# Side-chain swaps in a minibinder for a Helicobacter DUF177 protein

The target is a DUF177 domain-containing protein from Helicobacter.

Target sequence: MQLAFQKVFQACKNGEKIPFFVESDDRKAQLEGILSYDNSHFNLLKLNGILKGSITLICDISGEEYEKTLNEPLEFYLSDGFVNLDNEHFEDVVECENSSINFKEILHGELEMIRCDYHTKDD

Starting binder sequence: SEEEEEAVIEKYVSQARAAENLDEVYDVMDSFNEWVDDNLSVRVAVAVIEEALSILRELEAQQ

Computed backbone of the complex, before any changes:
């Protein structure tokens, strides 16, 4: 699922809340939510969503695969390409390429961040 | 065209409205996401996804 960033941004600046839904390639995980604009960060879209389903992880101690249930609220921002932010107040920003919001790539990125963390089967 | 967009909206909205459980709504939305990847239409995505999510939340409340 891909949407033109500037079309979504203009709609959100006009007070609209844009729904989205995407599912992982293996259909195990889903990300659903809304895009909006708030006054705290000009030129950014706000993503509020929930990551649901399951993910296959590798136990860092045993090396065995296991399934972890996901039910995670997410909140971060999207930018139209590169953005230079003040690091004094860290904000979680995903830079969208080609002026396009690629929701499947966003979901994949969230899943990869989870996979790259340290995991044990009892987490 | 606007006529093509309305036809796509009706197609997916009617499928979502016919869904009887969460998995059927997910199947409709997965099929729609394959279409939208080729077309980049905000108007169609809003219309379909708003209705599909409304149905999804209603079905969740029945559980």
């Amino acid at each position: 699922m891909q949407l033109a960033f500037q079309k979504v941004f203009q709609a959100c600046k006009n007070g609209e809340k844009i729904p989205f839904f995407v599912e992982s390639d293996d259909r195990k995980a889903q990300l659903e939510g809304i895009l909006s604009y708030d006054n705290s960060h000009f030129n950014l879209l706000k993503l509020n969503g929930i990551l649901k389903g399951s993910i296959t992880l590798i136990c860092d101690i045993s090396g065995e695969e296991y399934e972890k249930t996901l039910n995670e609220p997410l909140e971060f921002y999207l930018s139209d390409g590169f953005v230079n932010l003040d690091n004094e107040h860290f904000e979680d920003v995903v830079e969208c390429e080609n002026s396009s919001i690629n929701f499947k790539e966003i979901l994949h990125g969230e899943l990869e961040m989870i996979r790259c963390d340290y995991h044990t089967k009892d987490d | 065209s606007e006529e093509e967009e309305e036809a796509v909206i009706e197609k997916y909205v009617s499928q979502a409205r016919a869904a009887e459980n969460l998995d059927e709504v997910y199947d409709v939305m997965d099929s729609f996401n394959e279409w939208v990847d080729d077309n980049l239409s905000v108007r169609v995505a809003v219309a379909v996804i708003e209705e599909a999510l409304s149905i999804l939340r209603e079905l969740e409340a029945q559980q």

All structures and binding outcomes here are computed predictions, and none comes from an assay.

## 1. Candidate p.Tyr26Asn/p.Glu60Ile

Tyr26, in the binder's second helix, rests against target Phe21, while Glu60, in the third, grazes target Lys52. What happens to predicted binding with p.Tyr26Asn/p.Glu60Ile is that it drops sharply. No reliable bound arrangement emerges, so neither swap can be singled out. The starting design remains the baseline.

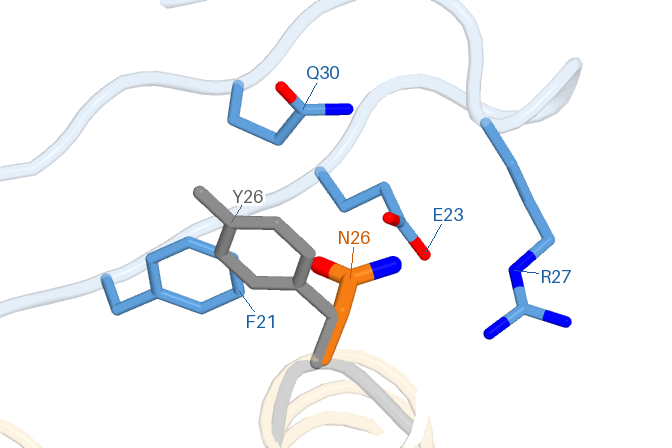
The p.Tyr26Asn variant laid onto the earlier pose near target Phe21 and Gln30, with the old side chain gray, the new one orange and target residues blue. In every panel, a dashed line is a polar contact in that particular model; the discussion ignores those that don't recur across predictions.

## 2. Candidate p.Asp27Glu/p.Asn33Met

In the binder's second helix, Asp27 forms a salt bridge with target Arg27, and Asn33 lies against target Met1. Compared with the baseline, the p.Asp27Glu/p.Asn33Met variant is predicted to bind worse, and it is dropped. Met33 reaches target Met1 and Leu3, but Glu27 only brushes the arginine. Either the lost ion pair or a poor fit of methionine could be responsible.

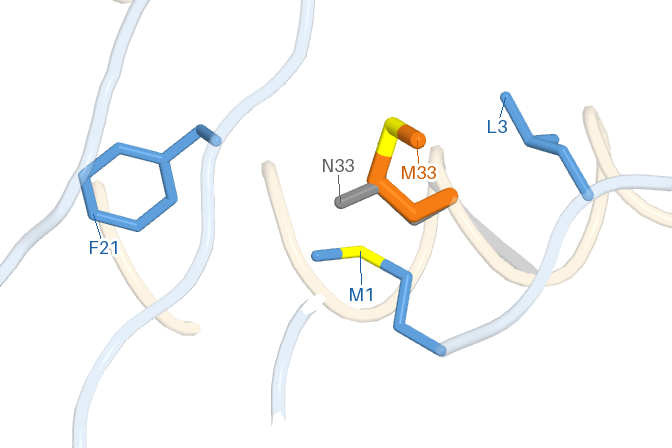
The p.Asn33Met swap near target Met1, Leu3 and Phe21, with the old binder laid onto the new pose.

## 3. Candidate p.Leu40Ala/p.Glu60Ser

The binder's loop residue Leu40 leans on target Gln2, and Glu60 lightly touches target Lys52. Should p.Leu40Ala/p.Glu60Ser be made, recognition of the target is expected to deteriorate severely. The candidate finds no dependable placement and is discarded. Like the first candidate, it removes Glu60, which casts suspicion on that change without isolating it.

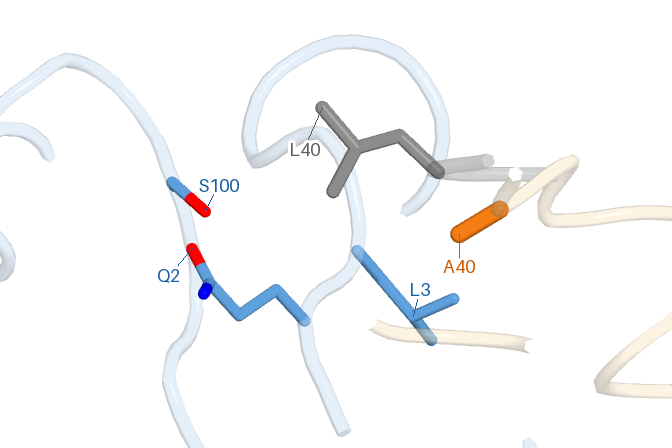
The p.Leu40Ala variant laid onto the earlier pose near target Gln2, Leu3 and Ser100.

## 4. Candidate p.Asp30Asn

Asp30, in the binder's second helix, sits close to another negative charge, target Glu23. With p.Asp30Asn introduced, the predicted affinity rises, and this candidate becomes the baseline. Asn30 hydrogen-bonds to Glu23. The amide is about the size of the carboxylate but is neutral and can donate a hydrogen bond, so it probably turns repulsion into attraction with little disturbance.

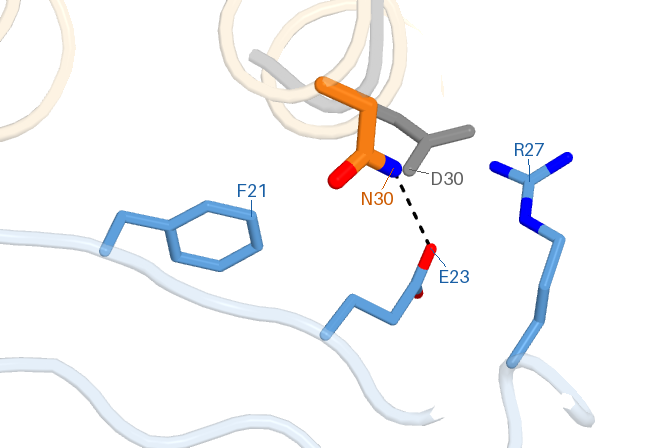
The p.Asp30Asn swap beside target Phe21, Glu23 and Arg27.

## 5. Candidate p.Met29Lys

Met29, also in the binder's second helix, presses against target Phe21. With p.Met29Lys, the computed affinity falls steeply, and the baseline stands. The model offers no trustworthy complex to inspect. Lysine is long and flexible like methionine, but its charged tip needs water, so it likely makes a poor cover for the aromatic ring.

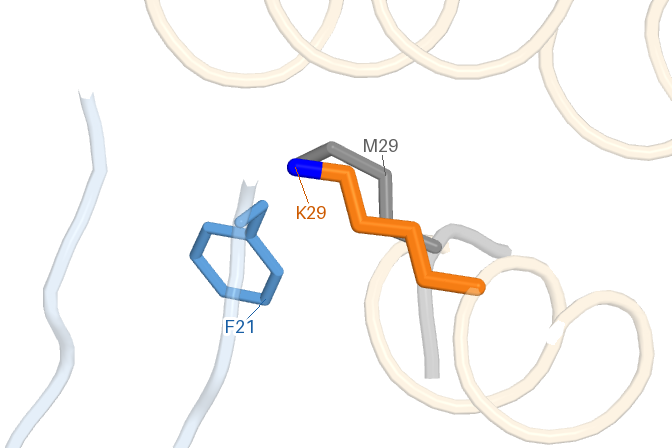
The p.Met29Lys swap beside target Phe21.

## 6. Candidate p.Val36Thr

Val36, in the loop after the binder's second helix, contacts target Met1. What happens to modelled binding with p.Val36Thr is that it more or less stays put. Thr36 skims target Met1 and Gln2, while binder Leu40 gains contact with target Leu3. Threonine keeps valine's branched shape, which may be enough here. The swap is not retained.

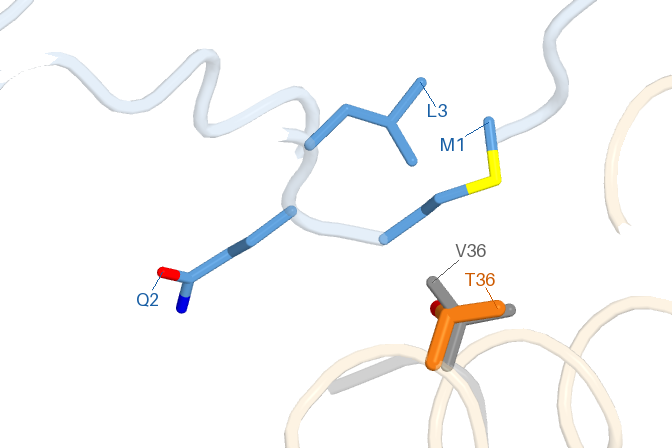
The p.Val36Thr swap near target Met1, Gln2 and Leu3.

## 7. Candidate p.Glu50Pro

Glu50, within the binder's third helix, makes only glancing contact with target Pro19. Set against the baseline, the p.Glu50Pro variant has weaker predicted binding and is left behind. Pro50 fits more closely against Pro19, but binder Val42 loses its contact with target Lys7. Proline lacks the backbone NH that a helix relies on, so distortion may outweigh the local gain.

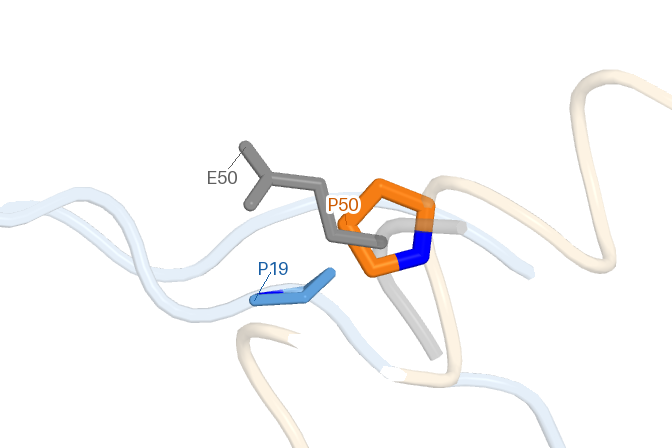
The p.Glu50Pro swap beside target Pro19.

## 8. Candidate p.Asn30Arg

Binder Asn30 donates a hydrogen bond to target Glu23. Should p.Asn30Arg be made, recognition is predicted to deteriorate, so asparagine stays. Arg30 forms a salt bridge with Glu23, but it also crowds the positively charged target Arg27, whose own bridge to binder Asp27 disappears. With opposite charges side by side on the target, a neutral donor appears to suit this position better than either charge.

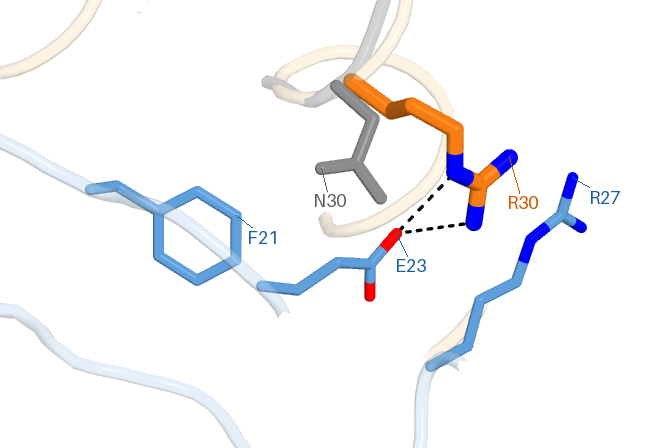
The p.Asn30Arg swap among target Phe21, Glu23 and Arg27.

## 9. Candidate p.Tyr26Asn

In the baseline, binder Tyr26 lies against target Phe21 and Gln30. With p.Tyr26Asn introduced alone, the computed affinity holds roughly steady, and the swap is not adopted. Asn26 keeps the Phe21 contact and gives up Gln30, suggesting that the aromatic ring is dispensable. This points toward p.Glu60Ile as the problem in the first candidate, although that design also lacked Asn30.

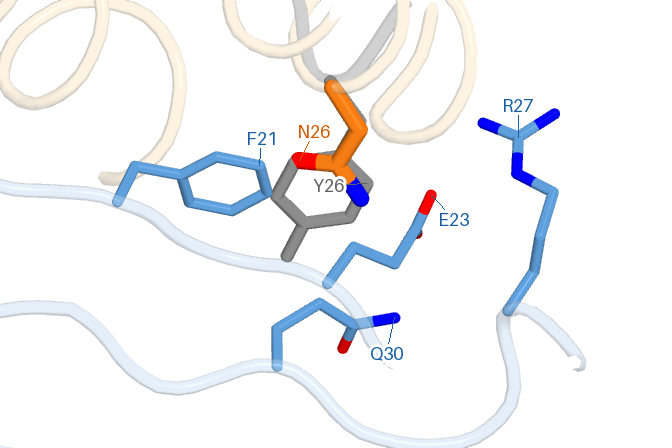
The p.Tyr26Asn swap near target Phe21, Glu23, Arg27 and Gln30.

## 10. Candidate p.Asn33Asp

Binder Asn33 touches target Met1 and, in this baseline, hydrogen-bonds to the backbone of target Phe21. With p.Asn33Asp, the predicted affinity falls, and the baseline is unchanged. Asp33 still meets Met1, but the hydrogen bond is gone. Aspartate has nearly the same shape and no side-chain donor, so the amide's bond to the target strand probably matters.

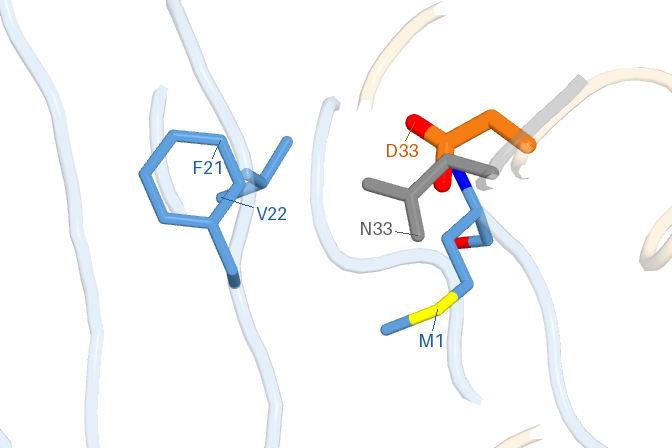
The p.Asn33Asp swap near target Met1, Phe21 and Val22.

## 11. Candidate p.Leu56Lys

Leu56, in the binder's third helix, just reaches target Glu32. What happens to predicted binding with p.Leu56Lys is that it hardly moves, so leucine stays. Lys56 forms a salt bridge with Glu32. Meanwhile binder Glu60 loses both its unfavorable approach to Glu32 and its bridge to target Lys52. Trading one ion pair for another may yield little overall.

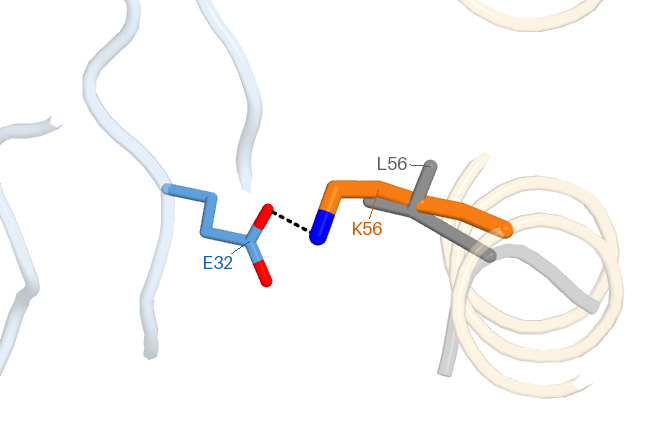
The p.Leu56Lys swap beside target Glu32.

## 12. Candidate p.Asp37Thr/p.Leu53Ile

The binder's loop residue Asp37 contacts target Met1 and hydrogen-bonds to the backbone of target Gln2. Leu53, in its third helix, rests on target Glu32. Relative to the baseline, the p.Asp37Thr/p.Leu53Ile variant is predicted to bind worse, and it is set aside. Thr37 merely brushes Gln2, and Ile53 only skims target Pro19, Phe20 and Glu32. Both sites loosen, perhaps because branching near the backbone changes their reach, but their shares cannot be separated.

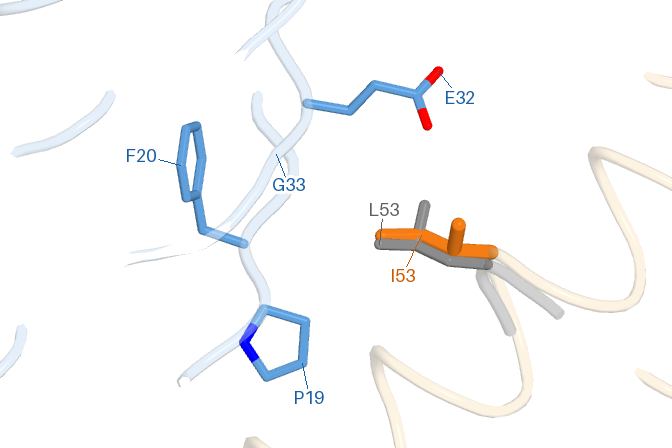
The p.Leu53Ile swap near target Pro19, Phe20, Glu32 and Gly33.

## 13. Candidate p.Ala45Val

Ala45, early in the binder's third helix, is barely within reach of target Leu3. Should p.Ala45Val be made, recognition is expected to improve, and the swap joins Asn30 in the baseline. Val45 settles against Leu3, and binder Asn39 gains a backbone hydrogen bond to target Lys7. The larger nonpolar side chain plausibly fills space that alanine leaves empty.

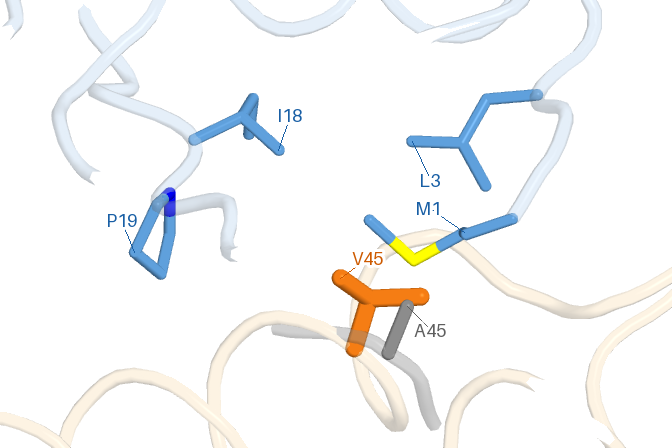
The p.Ala45Val swap among target Met1, Leu3, Ile18 and Pro19.

## 14. Candidate p.Met29His/p.Val46Phe

Binder Met29 covers target Phe21, and Val46, in the third helix, nestles against target Ile18 and Pro19. With p.Met29His/p.Val46Phe introduced, the modelled affinity plunges, and neither swap is kept. No convincing docked structure results. Histidine could repeat the polarity problem suspected for lysine at position 29, and phenylalanine could be too bulky for valine's place.

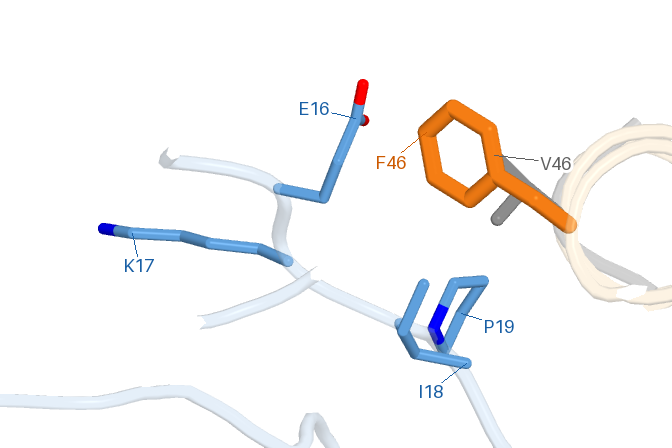
The p.Val46Phe swap near target Glu16, Lys17, Ile18 and Pro19.

## 15. Candidate p.Asn39Asp/p.Leu40Thr

In the binder's loop, Asn39 makes a backbone hydrogen bond to target Lys7, which Leu40 only grazes. With p.Asn39Asp/p.Leu40Thr, the predicted affinity rises, and both swaps enter the baseline. The new residues each touch Lys7 faintly, while binder Val42 gains contact with target Ala11. These contacts do not clearly explain the gain. Negative charge near the lysine or a reseated loop might help, but neither swap can claim the credit.

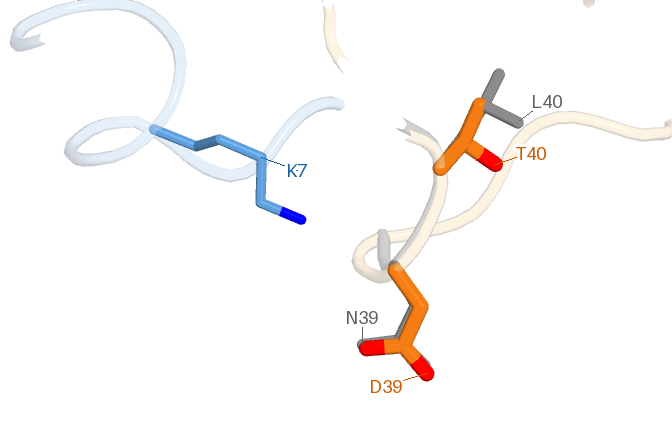
The p.Asn39Asp/p.Leu40Thr swaps beside target Lys7.

## 16. Candidate p.Asp27Glu

Binder Asp27 pairs with target Arg27. What happens to computed binding with p.Asp27Glu alone is that it stays about level, and aspartate is retained. Glu27 preserves the salt bridge, so either acid can apparently serve. This shifts suspicion in the second candidate toward p.Asn33Met, although the surrounding design has since changed.

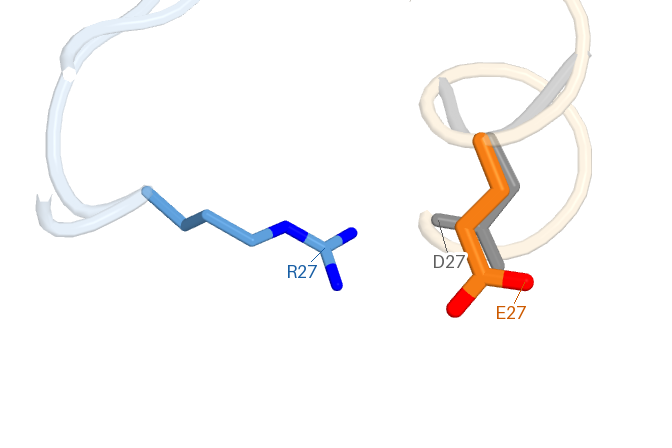
The p.Asp27Glu swap beside target Arg27.

## 17. Candidate p.Tyr26Ile

Binder Tyr26 still spans target Phe21 and Gln30. Weighed against the baseline, the p.Tyr26Ile variant is about equivalent in predicted binding and is not carried forward. Like asparagine, isoleucine keeps contact with Phe21 and relinquishes Gln30. Aromatic, polar and aliphatic side chains all fare similarly, suggesting a permissive position.

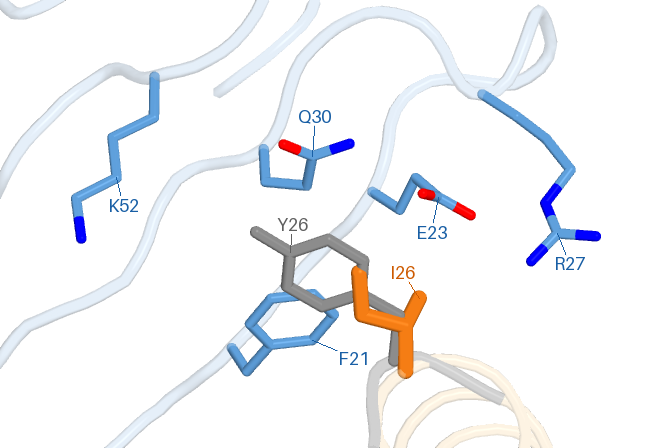
The p.Tyr26Ile swap near target Phe21, Gln30 and Lys52.

## 18. Candidate p.Leu56Met

Binder Leu56 lightly touches target Glu32 and Lys52. Should p.Leu56Met be made, recognition is expected to continue essentially unaltered, so the baseline stands. Met56 lies more closely against Glu32, and binder Glu60 no longer approaches that like charge. As with lysine, a closer contact here seems to add little.

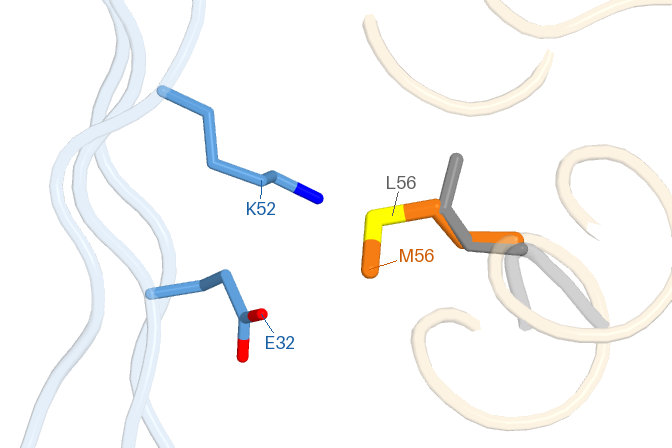
The p.Leu56Met swap near target Glu32 and Lys52.

## 19. Candidate p.Asn33Ile/p.Thr40Glu

Binder Asn33 contacts target Met1 and hydrogen-bonds to the backbone of target Phe21, while Thr40 brushes target Lys7. With p.Asn33Ile/p.Thr40Glu introduced, the predicted affinity falls heavily, and the candidate is dropped. Ile33 touches Met1 and Phe21 without the hydrogen bond, and Glu40 remains marginal to Lys7. Binder Val36, Asp38 and Val42 lose their contacts with target Met1, Lys7 and Ala11, respectively. Losing the amide fits the earlier results at position 33, though Glu40 may also unsettle the loop.

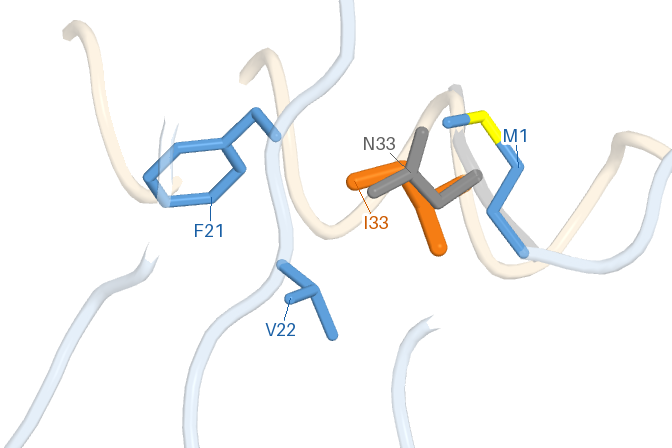
The p.Asn33Ile swap near target Met1, Phe21 and Val22.

## The final design and what the target favors

The best design overall is candidate 15, carrying p.Asp30Asn/p.Asn39Asp/p.Leu40Thr/p.Ala45Val. It is predicted to bind far better than the starting design, with a confidently modelled interface.

Final binder sequence: SEEEEEAVIEKYVSQARAAENLDEVYDVMNSFNEWVDDDTSVRVVVAVIEEALSILRELEAQQ

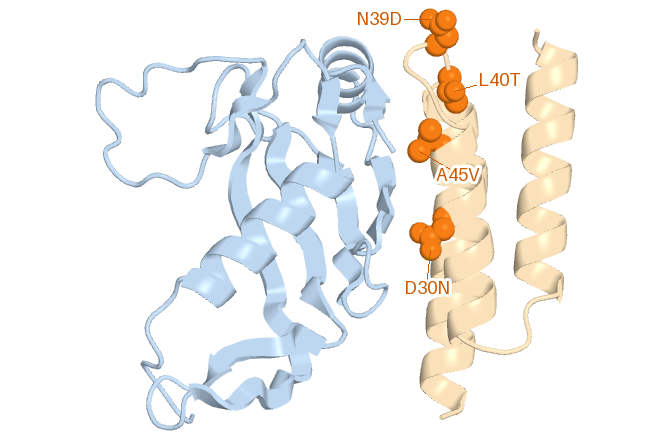
The whole final complex, with the target pale blue, the binder pale orange and side chains that differ from the start as orange spheres.

Along the binder's second helix, the predictions favor nonpolar Met29 against target Phe21, flanked by neutral amides: Asn30 for target Glu23 and Asn33 for the Phe21 backbone. Position 27 accepts either acid opposite target Arg27.

In the third helix, they favor compact hydrophobic side chains. Valine outperforms alanine at position 45, near target Leu3. Binder Val42 meets target Lys7, Val8, Ala11 and Ile18, while Val46 and Ile49 cover the target strand from Ile18 to Phe20, although none of these three is tested alone. Farther along, binder Leu53 and Arg57 engage target Glu32, and Glu60 pairs with target Lys52. In the loop, Asp39 and Thr40 are favored as a pair, and binder positions 26, 36 and 56 tolerate the substitutions tried.

The predictions argue against lysine at binder position 29, either charge at 30, loss of the amide at 33 and proline at 50. Replacing Glu60 or enlarging Val46 deserves caution, though that evidence comes only from paired swaps. A new salt bridge or a closer contact appears worthwhile only if it leaves the neighboring interactions intact.